# Mutations in a minibinder against a Synechococcales cAMP phosphodiesterase

The target was a cAMP phosphodiesterase from Synechococcales: MSQLNSKAFFWLSAASLQASVILGGAALAPSAVAQSNSPTPVTKNELLTYSSMSVVTFCEARSLDVEFVKAVRVGIAAEVFTVFQKHGGKAAELKTPLDEKQFIASSQFRLVGNALRACPKFVPDEQKKKFDTMLEQIKKNNQ

The starting binder was: SIEERLTEQVVFQMAALVYAITAESGYLSPSAIEIILRASASFLKSKGQDPKAIKRIIKKAEKKLIKKLEAEAQ

In silico complex, binder last:
């Protein structure tokens, strides 16, 4: 095996190992991303960090021609997984646990808003209109 | 250190993306790998890291990722 193929071999090994973990039933709690025996609630600063990672992931996926809906799902995947696995679905500023479906929806909305700032060419006009409509409704409801 | 903290954040992001992508599509394509690497580099750039540090941190994160996945497969 030549040294020129080392990076490709490395990542193919990572995919192979992860697929084995998933197929073996470890998909319920993949410990590669799980850690802490007593999860601490997610902080606002951590959420901002996860959101910034989500946005760059979305923009890069779109630059490689990944379809919009899939790029959104890939973009928030690590954020959602981290909040519910590493942090136990708890936020430091809230008394009650986060609702997973509600958190996913808000993460998707926030991602599209951030993407309109970071990589607007990758957000289709239809999706921009939906985002603008939803933002107006939120503003009216908070008045 | 800042570099160690960023390395652990990148390792965690990489692992979560590998899991999410393989759960969705059943495999990790070369383009998915490119997404993961580009996103990691963009994140580190946004944290003020120069290109030399980015390359070093990603290399460390790749090593740590494989170690974690090998441990879980046993």

All structures were computed, and all effects on binding were predicted from them rather than measured.

## Round 1: Phe12Asp + Tyr19Lys

Phe12Asp + Tyr19Lys was predicted to give a far tighter binder than the starting design. On binder helix 1, Phe12 had rested against target Val33, Thr82 and Lys86, whereas Asp12 formed a salt bridge with Lys86. Lys19 kept the tyrosine's contacts with target Gln18 and Phe81 but lost Ile22 and Pro30. Charge pairing plausibly helped, although neither mutation was tested alone. This variant became the parent, the design on which further mutations were made.

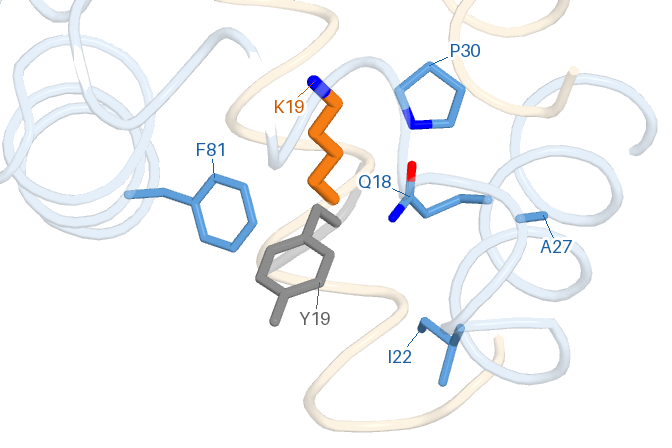
Tyr19Lys is shown near target Gln18, Ile22 and Phe81, with the old side chain gray, the new one orange and target residues blue. In every panel, a dashed line is a polar contact in that particular model; the text counts only contacts that most of the models share.

## Round 2: Ile66Trp

For the Ile66Trp variant, predicted binding strength stayed about the same. On binder helix 3, isoleucine had touched target Phe10 and Ala14; tryptophan kept Phe10 and exchanged Ala14 for Ser13 and Leu17. The larger hydrophobic group apparently fitted without adding much, and the parent was retained.

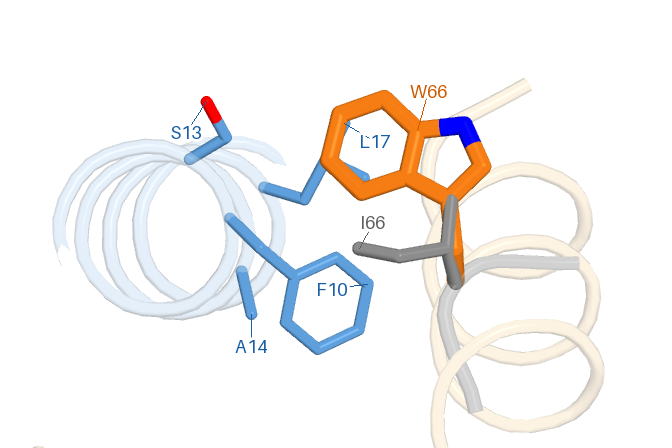
Ile66Trp is shown with target Phe10, Ser13, Ala14 and Leu17.

## Round 3: Phe43Met

The predicted consequence of Phe43Met was much weaker binding. Phe43, on binder helix 2, had lain against target Thr49 and Met53, and the variant could not be placed reliably on the target. Methionine is also hydrophobic, so the ring's rigid shape probably mattered. The mutation was dropped.

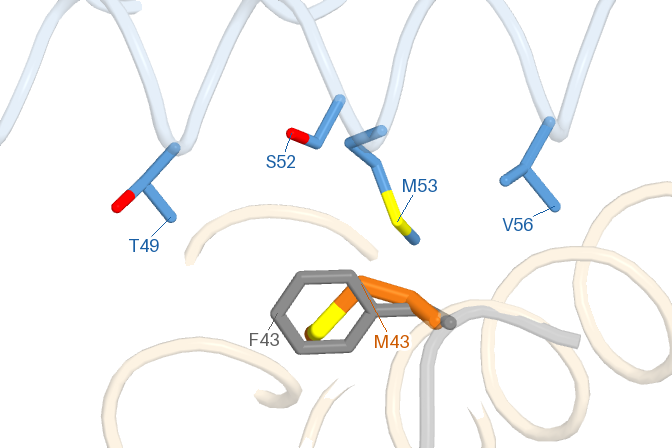
Phe43Met is shown with target Thr49 and Met53.

## Round 4: Glu62Ile

With Glu62Ile included, the binder was expected to underperform the parent by a wide margin. Glu62, on binder helix 3, had leaned on target Phe10; isoleucine made no lasting contact, and the binder shifted. A branched, nonpolar side chain may have lacked the reach or polarity needed there. The parent was kept.

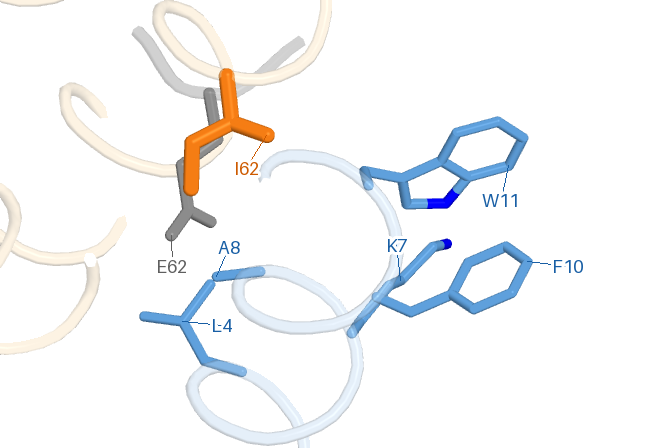
Glu62Ile is shown with target Lys7, Phe10 and Trp11.

## Round 5: Asp12Pro

Modelled binding by the Asp12Pro variant trailed far behind that of the parent. The salt bridge to target Lys86 disappeared, as did the contact between binder Ser42 and target Val56. Proline lacks both a charge and a backbone amide hydrogen, so it may also have distorted binder helix 1. Asp12 stayed.

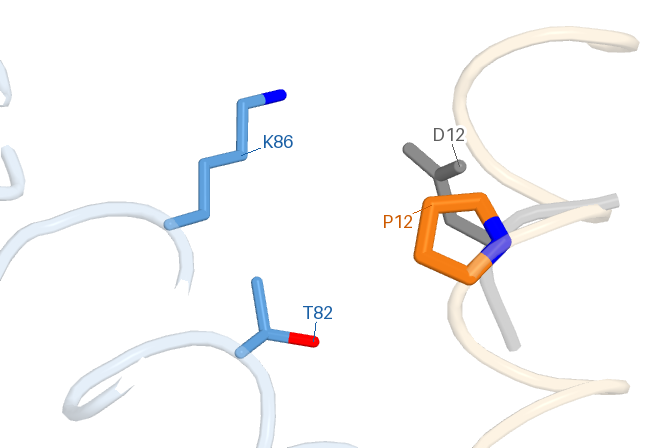
Asp12Pro is shown with target Thr82 and Lys86.

## Round 6: Glu24Tyr + Glu72Asp

The computed verdict on Glu24Tyr + Glu72Asp was weaker binding. Binder Glu24 had formed a salt bridge with target Arg73, while Glu72 had only grazed target Val21; neither replacement held a contact. The lost charge pair was the likelier cause, and gains elsewhere, including binder Thr22 against target Ala19 and Ile22, did not compensate. Both mutations were discarded.

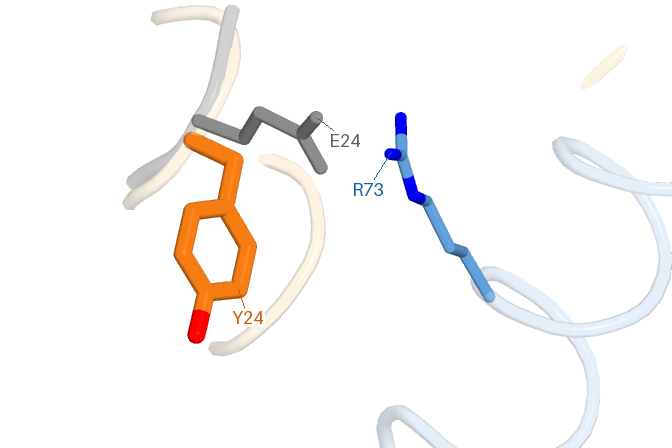
Glu24Tyr is shown with target Arg73.

## Round 7: Ala20Arg + Leu65Ala

Ala20Arg + Leu65Ala was predicted to give a far looser binder than the parent. Binder Ala20 had sat against target Ala77 and Phe81, and binder Leu65 against target Phe10 and Trp11. No dependable arrangement emerged for the variant, which was set aside. Arginine may have crowded the first site, or alanine may have left the second poorly covered.

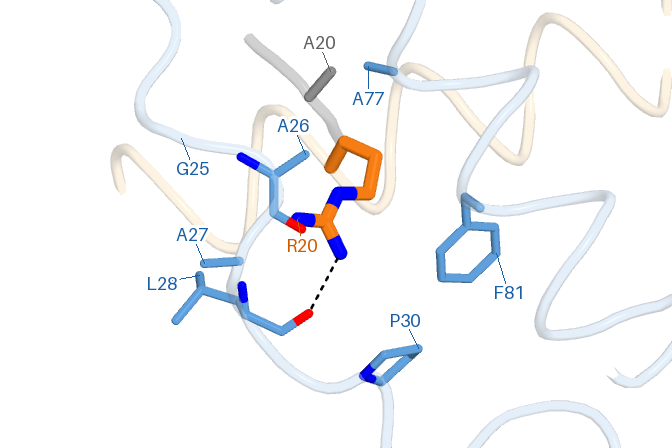
Ala20Arg is shown with target Ala77 and Phe81.

## Round 8: Ala20Glu + Ser40Arg

For the Ala20Glu + Ser40Arg variant, predicted binding strength fell sharply. Its placement was uncertain, and the parent stood. Binder Ser40 had made no consistent contact, whereas a long, charged residue again replaced the alanine beside target Ala77 and Phe81. This suggested a preference for a small, nonpolar residue at binder position 20, though neither round isolated it.

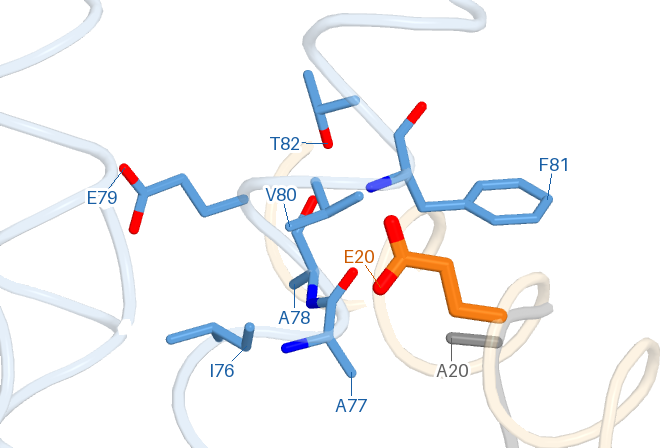
Ala20Glu is shown overlaid on the parent's pose, near target Ala77 and Phe81.

## Round 9: Leu37Glu + Arg38Lys

The modelled consequence of Leu37Glu + Arg38Lys was much poorer binding. On binder helix 2, Glu37 kept the leucine's contact with target Trp11, adding a hydrogen bond to it and a salt bridge to target Lys7. Lys38 still touched target Glu60 but lost Leu64. The new polar bonds may not have repaid the cost of burying a charge or losing arginine's reach. Neither mutation was kept.

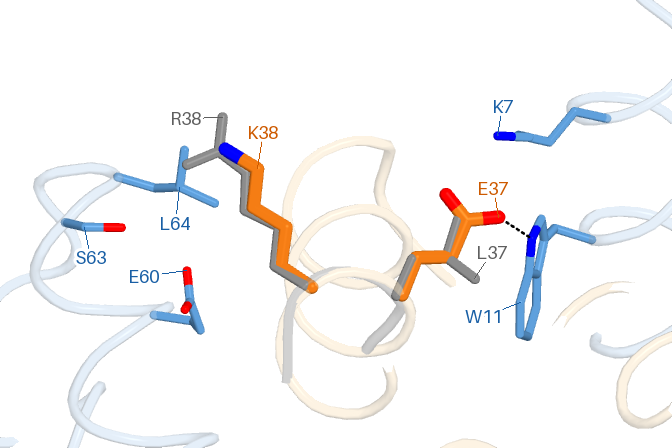
Leu37Glu + Arg38Lys is shown with target Lys7, Trp11, Glu60 and Leu64.

## Round 10: Gln13Leu

With Gln13Leu included, the binder was expected to outbind the parent by a wide margin. Both side chains touched target Met53, but nonpolar leucine probably suited the methionine better than an amide did. Nearby, binder Gln9 gained contact with Met53 and binder Leu17 moved from target Ala78 to Thr57 and Val74, while binder Ala16 and Ala20 lost target Ala78 and Ala77, respectively. The variant became the parent.

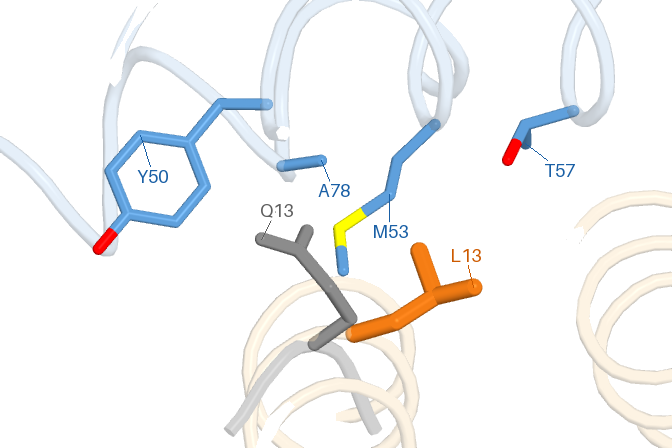
Gln13Leu is shown with target Met53, Thr57 and Ala78.

## Round 11: Asp12Gly + Ala39Ile

Predicted binding by the Asp12Gly + Ala39Ile variant fell far short of the parent's, and no trustworthy complex emerged. Glycine removed the carboxylate paired with target Lys86 and may have loosened binder helix 1. Isoleucine added bulk where binder Ala39 had met target Thr57. Either could have been responsible, and both were dropped.

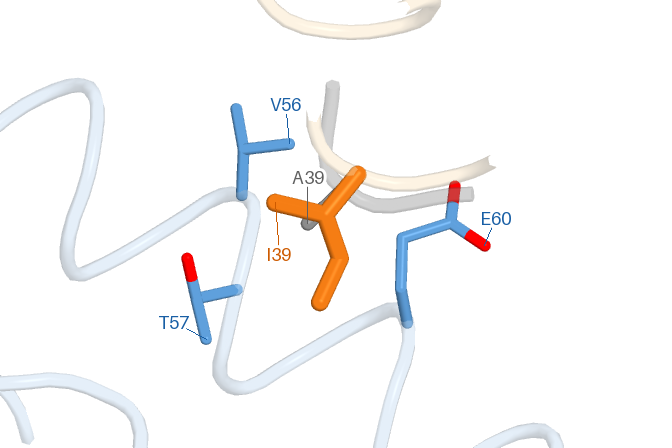
Ala39Ile is shown with target Val56, Thr57 and Glu60.

## Round 12: Leu17Met + Ile35Arg

For Leu17Met + Ile35Arg, the computed verdict was much weaker binding. Binder Leu17 had contacted target Thr57 and Val74, and binder Ile35 had covered target Ala61; the variant's position was unresolved. Placing a charge against that alanine seemed the harsher change, but the effects were not separated. The parent remained.

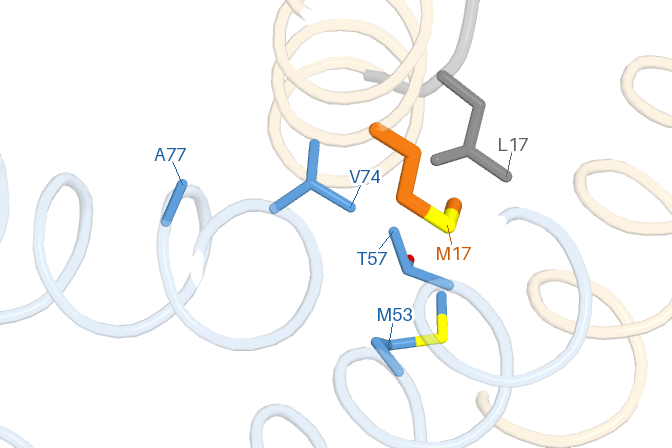
Leu17Met is shown with target Met53, Thr57 and Val74.

## Round 13: Leu69Met

Leu69Met was predicted to leave binding neither tighter nor looser than the parent's. On binder helix 3, methionine preserved the leucine's contacts with target Ala14 and Leu17 and also reached Gln18. This patch seemed to accept either hydrophobic chain, and the mutation was not carried forward.

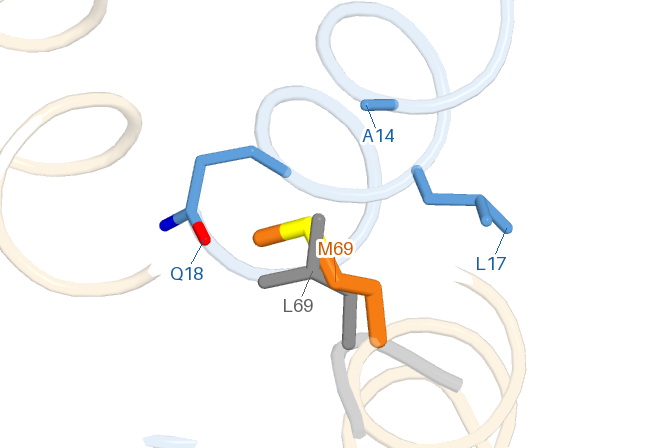
Leu69Met is shown with target Ala14, Leu17 and Gln18.

## Round 14: Ile35Val + Arg38Phe

For the Ile35Val + Arg38Phe variant, modelled binding strength shrank greatly, and no reliable binding mode was found. Valine shortened the binder side chain facing target Ala61, while phenylalanine replaced the arginine lying against target Glu60 and Leu64. Losing a positive charge beside that glutamate plausibly contributed. The parent was unchanged.

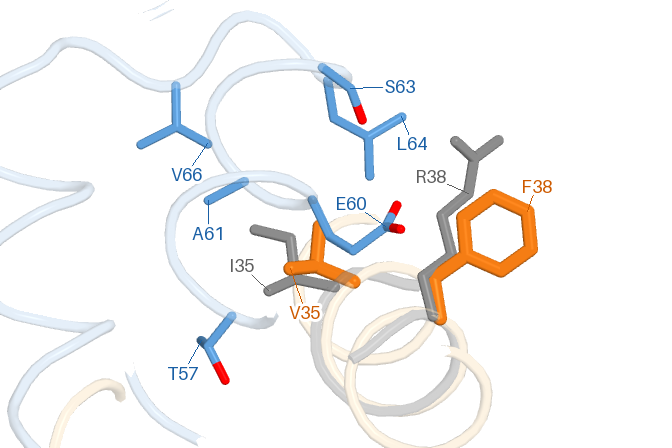
Ile35Val + Arg38Phe is shown overlaid on the parent's pose, near target Glu60, Ala61 and Leu64.

## Round 15: Met14Tyr + Ile66Ser

The predicted consequence of Met14Tyr + Ile66Ser was weaker binding. Binder Met14 had touched target Trp11, and binder Ile66 had spanned target Phe10, Ser13, Ala14 and Leu17; neither replacement kept a stable contact. The binder shifted, and its Val18 and Lys19 lost their packing against target Gln18. Unlike tryptophan, serine may have been too small and polar for position 66, though Tyr14 could also have contributed. Both mutations were rejected.

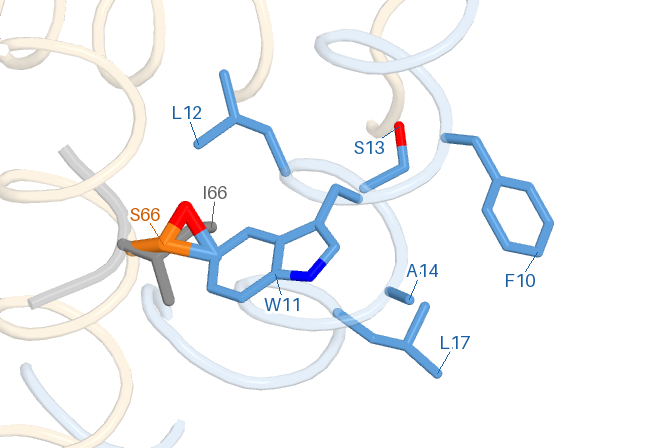
Ile66Ser is shown with target Phe10, Ser13, Ala14 and Leu17.

## Round 16: Ala15Tyr + Ser31Leu

With Ala15Tyr + Ser31Leu included, the binder was expected to outbind the parent. Binder Ala15 had lacked a regular partner, whereas Tyr15 reached target Phe81. Binder Leu31 settled against target Leu64, which serine had only brushed. Binder Lys19 and Thr22 gained hydrogen bonds to target Gln18 while leaving target Gln85 and Ala15, respectively. Added hydrophobic contact at either site could explain the gain, and both mutations were kept.

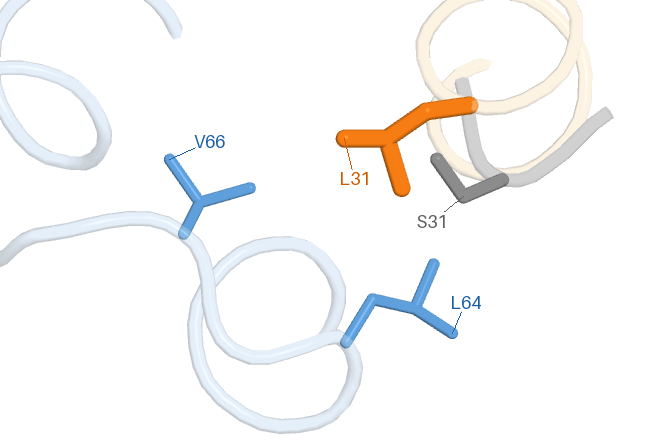
Ser31Leu is shown with target Leu64 and Val66.

## Phe12Asp + Gln13Leu + Ala15Tyr + Tyr19Lys + Ser31Leu

The best design combined the mutations of rounds 1, 10 and 16. It was predicted to bind far better than the starting design, with a confidently modelled interface.

Its sequence was: SIEERLTEQVVDLMYALVKAITAESGYLSPLAIEIILRASASFLKSKGQDPKAIKRIIKKAEKKLIKKLEAEAQ

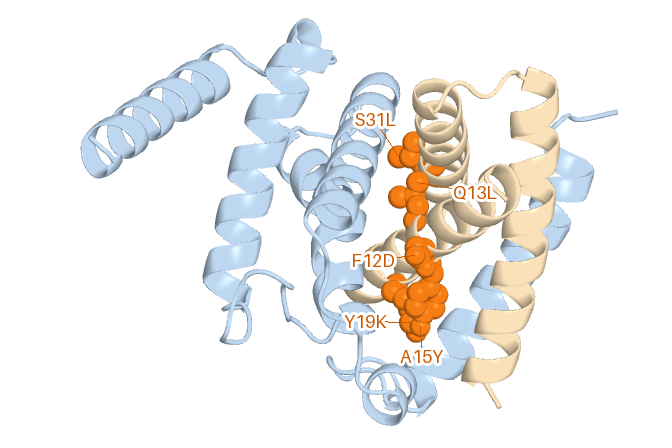
The whole complex is shown with the target pale blue, the binder pale orange and side chains differing from the start as orange spheres.

On binder helix 1, the predictions favored leucine at position 13 against target Met53, and acidic residues at 12 and 24 opposite target Lys86 and Arg73. On helix 2, they favored Phe43 against target Thr49 and Met53. On helix 3, they preferred Glu62, which in the best design paired with target Lys7 and Trp11, and accepted either hydrophobic residue tried at 66 and 69.

Like Glu24, several other binder residues were supported only by paired mutations: Tyr15 and Lys19 near target Phe81, Leu31 and Ile35 against target Leu64 and Ala61, Arg38 beside target Glu60, and Leu37 and Leu65 around target Trp11. The predictions disfavored proline at binder position 12, methionine at 43 and isoleucine at 62, and, less certainly, charges at 20, 35 or 37, added bulk at 39, and small residues at 65 or 66.